User: The target is the thermonuclease-family endonuclease YncB from Weeksellaceae: MIKFYSLLLILLSSFCFSQYKVTRVIDGDTIEVLNNKKEKIRIRLAEIDCPEKGQNFSAKATKFTNDAVWNKTVEIEITSVDRYGRSIGKVYYNNKYLSAELVKKGLAIVYRKYSKDMKLIDLENKAKLKKIGIWSDPNFVIPEQFRKLKKKN

The starting binder is a nanobody: EVQLVESGGGLVQAGGSLRLSCAASGRTISTYEMGWFRQAPGKERTFVARILPSGSDIYYADSVKGRFTISRDNAKNTVYLQMNSLKPEDTAIYYCAANNLSSSPIDYDYWGQGTQVTVSS

Folding the sequences together gives this model.
């Protein structure tokens, strides 16, 4: 009786998931996917910011995301659209939260303006303490600041 | 290649309604993602609503949910924004934008000149 209800709840949760096929990884925090009508949707990964093109670790972040999700079907919760019209989504693959995996590897920072998730912050702090990825570079400039410096050109 | 022209803006009292139209020419927009953006005086342009080619995956900014409705008529090559329960903070220039989904995921490729919406209290 209880096991049967638990199985039914799992199946109902699966029907609530929005599943998308990843057709292109643009960079570490941006992917292109297809919906069930084969329409392209560009997804910006929620809660994080990966290194920009031209920053150290940018290629590694892109490779990590590519290895994780490219050409796979993933679950995406689209949470909002930002002021630039980008769909913001939480991406899940193999029961993992992609934004969290990038933070864990020191390939993204937590975007504190839009995330108060203590688990993400804890993962970031652990990566900092162990000097993993971005945190191994004492001269690393956070991506938001790097974008401001490029605007001067 | 794609030209977008907005119309239907104007002056309206708070609580009123307006319907904006975005007529596209040069190419059909039937395969384009379409969006509405707005820019209040002295502020950055911000997202209002977007709609995919099939009319699916409609999204609204939180500030307009339940009041604004985006729609499209691919046969007329036109996108609409029905704005109900208008508030003074909706005062802005409204822009239509189009993305052919083959370019950078950050930016819309084509923009209209905008139409002014002024909501008086």
């Amino acid at each position: 009786m209880i096991k049967f209800y638990s199985l039914l709840l799992i199946l109902l949760s699966s029907f609530c998931f929005s599943q998308y096929k990843v057709t292109r990884v643009i960079d570490g925090d941006t992917i292109e996917v297809l919906n069930n009508k084969k329409e392209k949707i560009r997804i910006r990964l929620a809660e994080i910011d990966c290194p920009e093109k031209g920053q150290n670790f940018s290629a590694k972040a892109t490779k990590f995301t590519n290895d994780a999700v490219w050409n796979k079907t993933v679950e995406i919760e689209i949470t909002s659209v930002d002021r630039y019209g980008r769909s913001i989504g939480k991406v899940y693959y193999n029961n993992k939260y992609l934004s969290a995996e990038l933070v864990k590897k020191g390939l993204a920072i937590v975007y504190r303006k839009y995330s108060k998730d203590m688990k993400l912050i804890d993962l970031e702090n652990k990566a900092k303490l162990k000097k993993i990825g971005i945190w191994s570079d004492p001269n690393f400039v956070i991506p938001e600041q790097f974008r401001k410096l490029k605007k001067k050109n | 290649e794609v030209q977008l022209v907005e119309s239907g803006g104007g002056l309206v009292q708070a609580g009123g309604s307006l319907r904006l139209s975005c007529a596209a020419s040069g190419r059909t927009i039937s395969t384009y993602e379409m969006g509405w953006f707005r820019q209040a005086p002295g502020k950055e342009r911000t997202f209002v609503a977007r709609i995919l080619p099939s009319g699916s995956d409609i999204y609204y900014a939180d500030s307009v949910k339940g009041r604004f409705t985006i729609s499209r008529d691919n046969a007329k090559n036109t996108v609409y924004l029905q704005m109900n329960s208008l508030k003074p903070e909706d005062t802005a220039i409204y822009y239509c934008a189009a993305n052919n989904l083959s370019s950078s995921p950050i930016d819309y490729d084509y923009w209209g000149q905008g139409t002014q919406v002024t909501v008086s209290s």

Where do they meet?

Model: Mostly on the target's strands, including Glu39 to Arg42 and Val81, and on a loop carrying Arg83 and Tyr84. The nanobody uses CDR2, CDR3 and some framework residues, numbered sequentially along its chain. All structures and binding changes here are computed, with nothing measured in a lab. Each round edits the reference, meaning the best design so far.

User: The first round makes Ser56Arg in CDR2. Does the variant show enhanced affinity over the reference?

Model: No, predicted affinity is diminished. Ser56 hydrogen-bonds to the target's Glu39, whereas the arginine variant cannot be placed reliably. Arginine might pair with a glutamate, but perhaps it is too long here, or is repelled by the target's Lys37.

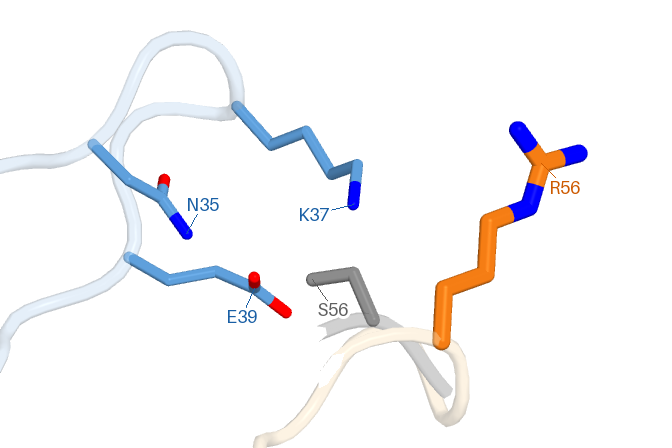
Ser56Arg near the target's Asn35, Lys37 and Glu39, with the old side chain gray, the new one orange and target residues blue. In every panel, a dashed line is a polar contact in that particular model; some don't hold up in repeat predictions, and the text doesn't count them.

User: Does binding survive Asp57Ser with Tyr59Ile, both in CDR2, intact?

Model: Yes, it is predicted to stay about the same, so the reference stands. Position 57 loses its hydrogen bond to the target's Asn35. Tyr59 lies against the target's Ile78, Ser80 and Val81, while isoleucine reaches only Val81. The lost contacts seem dispensable in this combination.

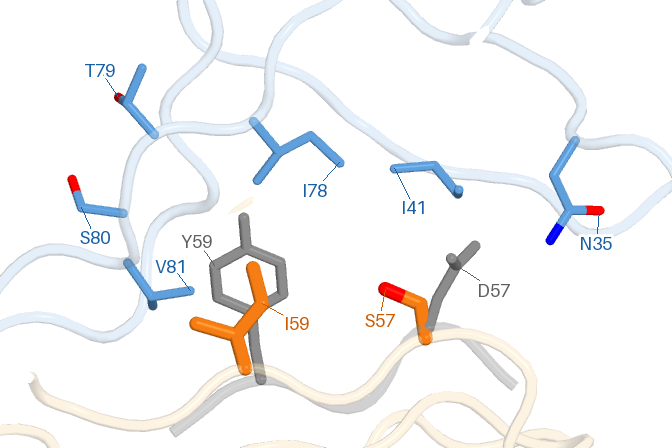
Asp57Ser and Tyr59Ile with the target's Asn35, Ile78, Ser80 and Val81.

User: Would Glu33Thr in CDR1 with Leu101Tyr in CDR3 make a stronger or a weaker candidate?

Model: Stronger, the prediction suggests, and both edits enter the reference. Leu101 rests on the target's Lys40. Tyrosine covers Arg42 too and hydrogen-bonds to Arg42 and the Lys40 backbone, although the binder's Ile106 loses touch with the target's Arg86. Position 33 only grazes the target either way. A flat ring lying along these long side chains plausibly explains the gain, but the edits are not separated.

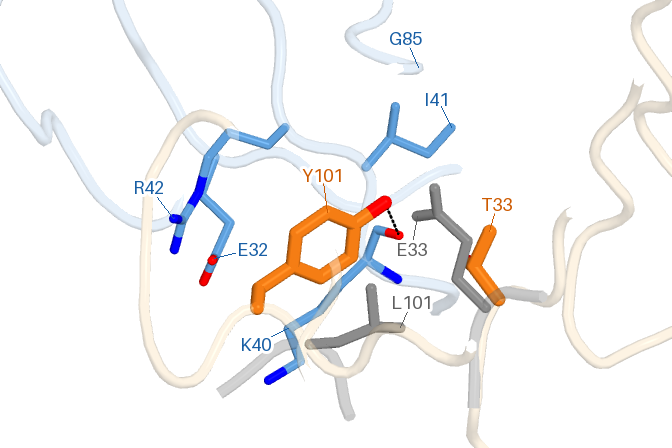
Glu33Thr and Leu101Tyr with the target's Lys40, Ile41, Arg42 and Gly85.

User: Do Tyr108Trp and Asp109Asn in CDR3 enhance affinity?

Model: Yes, modelled affinity is enhanced, and both are carried forward. Tyr108 only brushes the target's Tyr84 and Gly85, whereas tryptophan, whose ring NH can donate to a carbonyl, hydrogen-bonds to the Gly85 backbone. Position 109 has no lasting contact in either form, though removing its charge could also matter.

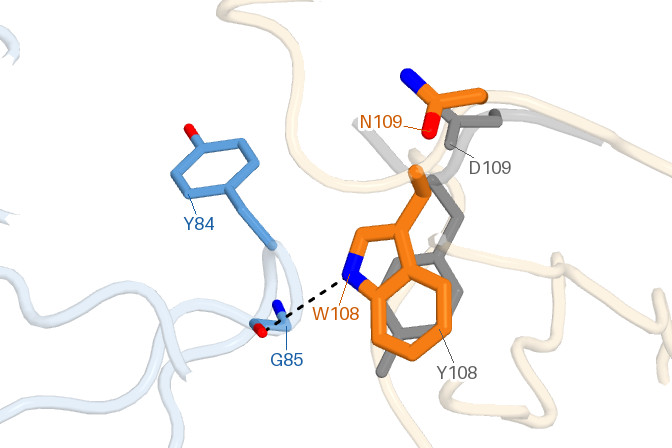
Tyr108Trp and Asp109Asn with the target's Tyr84 and Gly85.

User: Does binding come through Leu52Val in CDR2 intact?

Model: No, it is predicted to weaken sharply. Leu52 nestles against the target's Glu39 and Ile41, and with valine no dependable arrangement emerges. Valine is also hydrophobic, but shorter and branched nearer the backbone, so it probably cannot fill the same space.

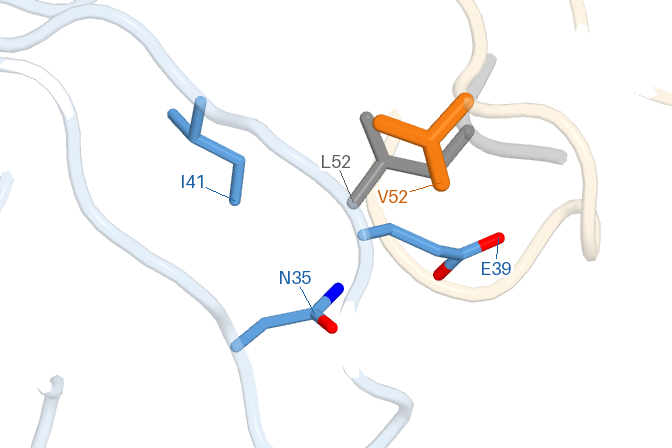
Leu52Val with the target's Asn35, Glu39 and Ile41.

User: Is a variant with Ser56Thr and Tyr101Trp a stronger or a weaker candidate?

Model: Much weaker, by the prediction. In the current reference, Ser56 hydrogen-bonds to the target's Lys37, and Tyr101 lies along Lys40, Ile41 and Arg42. The variant's placement is uncertain. Both edits add bulk and may crowd the interface, but either could be responsible.

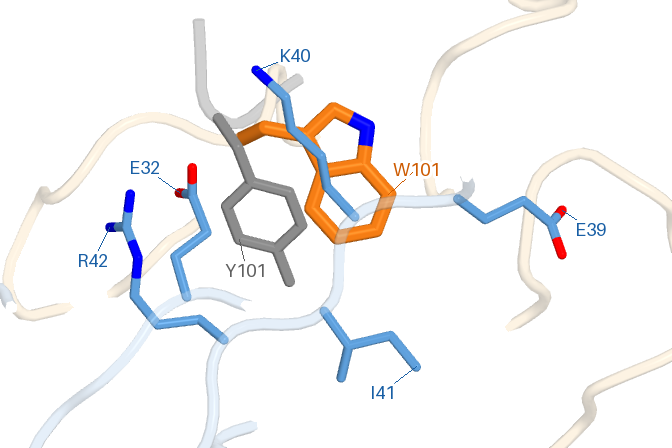
Tyr101Trp, with the variant laid onto the earlier design's pose, beside the target's Lys40, Ile41 and Arg42.

User: Does Leu52Val combined with Ser54Met give enhanced affinity?

Model: No, computed affinity is greatly diminished, with no trustworthy model of the complex. Ser54 hydrogen-bonds to the target's Glu39 through both backbone and side chain, and methionine lacks its hydroxyl. Since Leu52Val alone already causes a large drop, this shows only that methionine does not rescue it.

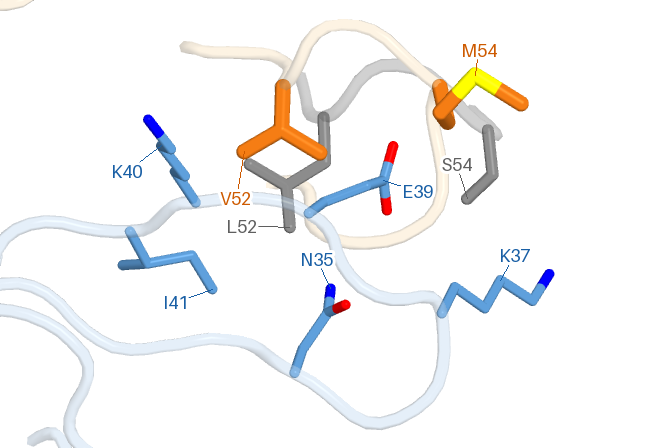
Leu52Val and Ser54Met with the target's Glu39, Lys40 and Ile41.

User: Does binding survive Tyr59Ser with Ser102Tyr?

Model: No, it weakens greatly in the prediction, and the binder finds no convincing position. Tyr59 now hydrogen-bonds to the backbone of the target's Thr79 and rests on Ser80 and Val81, a span serine could hardly cover. Ser102 in CDR3 has no persistent contact, but a ring there might disturb the loop. The blame cannot be divided.

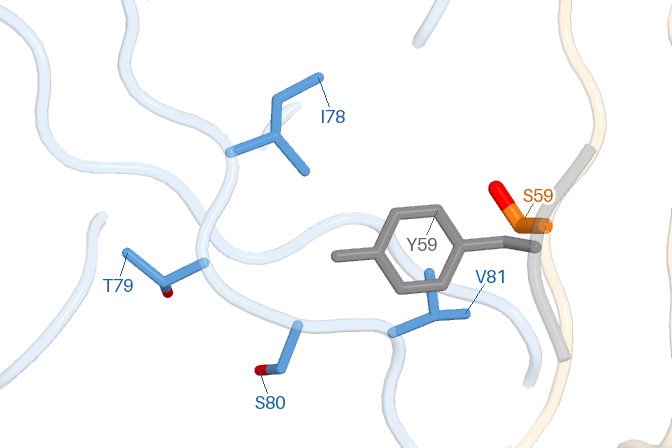
Tyr59Ser with the target's Ile78, Thr79, Ser80 and Val81.

User: Would Tyr101Ile alone be stronger or weaker?

Model: Far weaker, as modelled. Tyrosine's fit along the target's Lys40 to Arg42 gives way to an unresolved binding mode. The starting leucine does sit against Lys40, so a ring is not indispensable. Isoleucine's branching next to the backbone may suit this spot poorly.

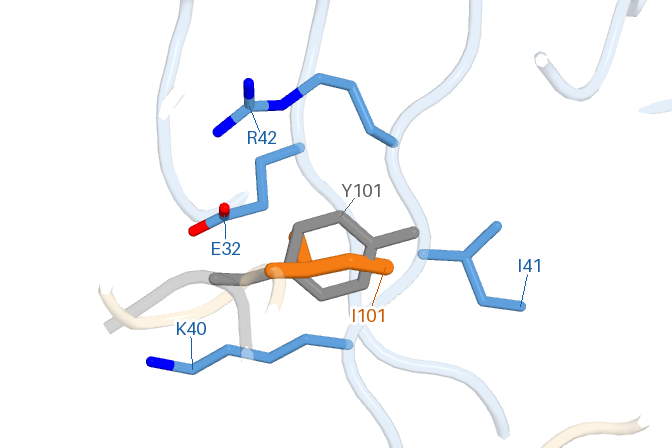
Tyr101Ile with the target's Glu32, Lys40, Ile41 and Arg42.

User: Does Tyr59Phe show enhanced affinity?

Model: No, expected affinity is diminished. Phenylalanine contacts the target's Ile78, Ser80 and Val81, but without a hydroxyl it loses the bond to Thr79. Elsewhere, the binder's Trp108 settles against Gly85, while its Phe47 and Ser104 lose backbone hydrogen bonds to Arg83 and Arg42 respectively. The cost may lie in this wider shift as much as in the hydroxyl.

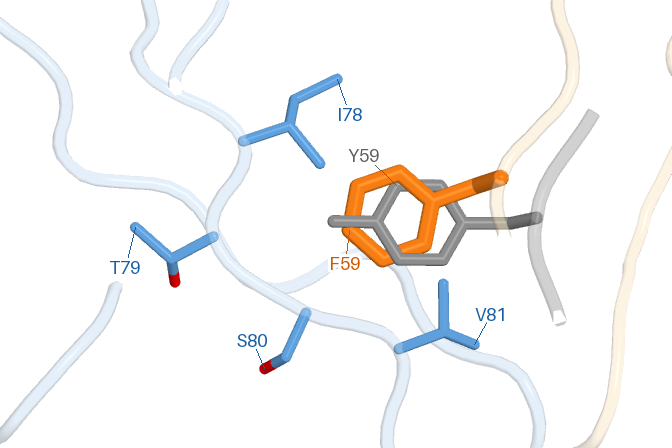
Tyr59Phe with the target's Ile78, Thr79, Ser80 and Val81.

User: Is binding intact after Tyr101Asp?

Model: No, predicted binding weakens drastically, leaving no reliable placement. An acid might seem suited to the target's Lys40 and Arg42, but tyrosine lies along them, and short, charged aspartate offers little such surface. Shape appears to matter more here than opposite charge.

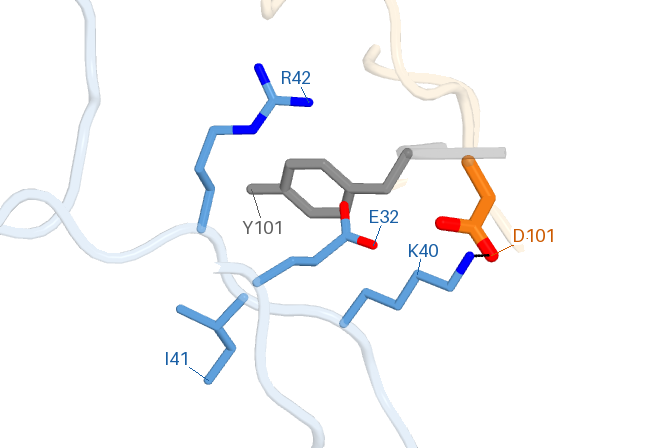
Tyr101Asp with the target's Glu32, Lys40, Ile41 and Arg42.

User: Would Tyr59Asp with Pro105Asp in CDR3 be a stronger or a weaker candidate?

Model: Neither; it is predicted to be equivalent, and the reference stays. Asp59 keeps only the contact with the target's Val81. The binder's positions 104 and 105 lose backbone hydrogen bonds to the target's Arg42, while Ser103 and Ile106 gain them. The framework's Glu44 also loses its salt bridge to Arg83. CDR3 may compensate by rearranging, but the contacts do not fully explain the tie.

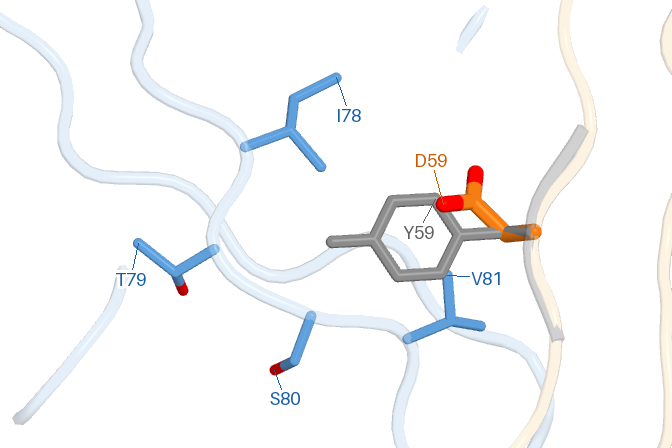
Tyr59Asp with the target's Ile78, Thr79, Ser80 and Val81.

User: Do Ser56Pro and Asp107Pro enhance affinity?

Model: No, predicted affinity falls steeply, and the complex cannot be modelled with confidence. Ser56 hydrogen-bonds to the target's Lys37, and Asp107 in CDR3 forms a salt bridge with Arg42. Proline side chains can make neither interaction and also constrain the backbone, so either edit could account for the fall.

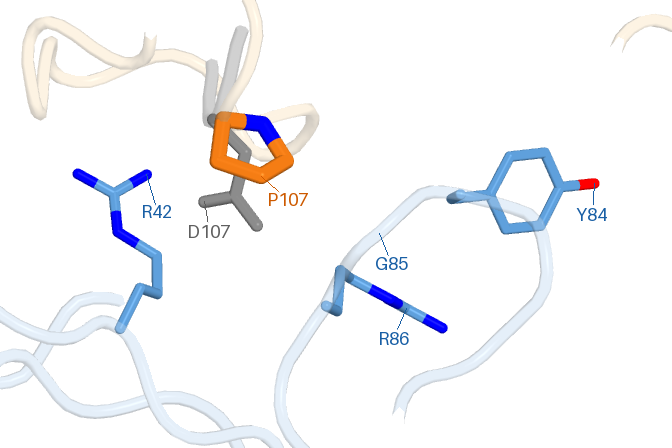
Asp107Pro with the target's Arg42, Tyr84, Gly85 and Arg86.

User: Does binding survive Tyr59Trp with Ile106Pro?

Model: Yes, and it is predicted to improve, so both join the reference. Tryptophan gives up tyrosine's hydrogen bond but spreads across the target's Ile78 to Val81. Ile106 only skims Arg42, proline makes no regular contact, and the binder's Ser104 loses its backbone bond to Arg42. The broader ring may help, or proline may stiffen CDR3 usefully; neither is tried alone.

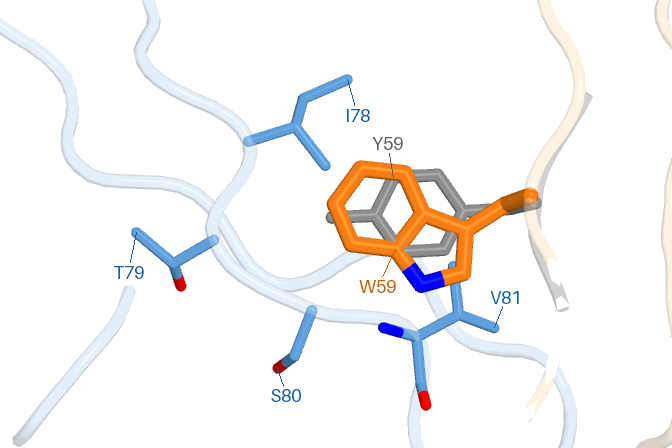
Tyr59Trp with the target's Ile78, Thr79, Ser80 and Val81.

User: Would Arg50Lys in CDR2 make a stronger or a weaker candidate?

Model: Stronger, according to the prediction, and it becomes the reference. Arg50 hydrogen-bonds to the target's Ser87. Lysine keeps that bond, adds one to the Gly85 backbone and leans on Val81. Meanwhile the binder's Trp108 loses its own bond to Gly85, and Trp59 withdraws from Thr79 and Ser80. With the charge unchanged, lysine's slimmer tip probably fits better.

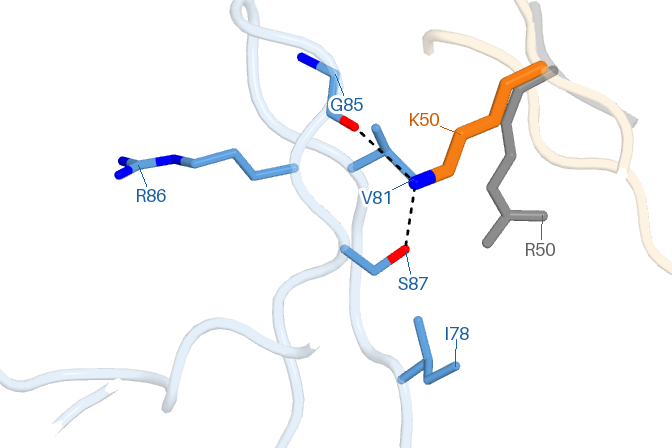
Arg50Lys with the target's Val81, Gly85 and Ser87.

User: Which design is best overall?

Model: That last one, predicted to bind far better than the start, with a confidently modelled interface. It carries Glu33Thr, Arg50Lys, Tyr59Trp, Leu101Tyr, Ile106Pro, Tyr108Trp and Asp109Asn.

Its sequence is: EVQLVESGGGLVQAGGSLRLSCAASGRTISTYTMGWFRQAPGKERTFVAKILPSGSDIWYADSVKGRFTISRDNAKNTVYLQMNSLKPEDTAIYYCAANNYSSSPPDWNYWGQGTQVTVSS

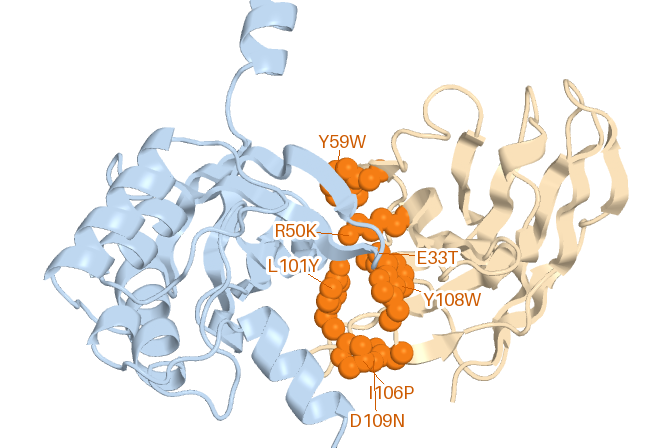
The whole final complex, target pale blue and binder pale orange, with side chains that differ from the start as orange spheres.

User: What does this target want from a binder?

Model: Along the target's Glu39 to Arg42, the predictions favor leucine at binder position 52 and tyrosine at 101. Ser54 supplies hydrogen bonds to Glu39 and Asp107 a salt bridge to Arg42, though neither is edited alone.

Along the target's Ile78 to Ser87, they favor lysine at binder position 50 and, with their partner edits, tryptophans at 59 and 108, the latter now bonded to the Tyr84 backbone. Position 59 follows no simple size rule, since isoleucine and aspartate are tolerated in pairs while phenylalanine alone loses ground. The unedited framework residues Phe37, Glu44 and Phe47 hold the region around the target's Arg83 to Gly85.

The predictions argue against valine at 52, isoleucine or aspartate at 101, and arginine at 56, where no variant replacing the small serine fares well. Here, fitting the surface seems to count for more than adding an opposite charge.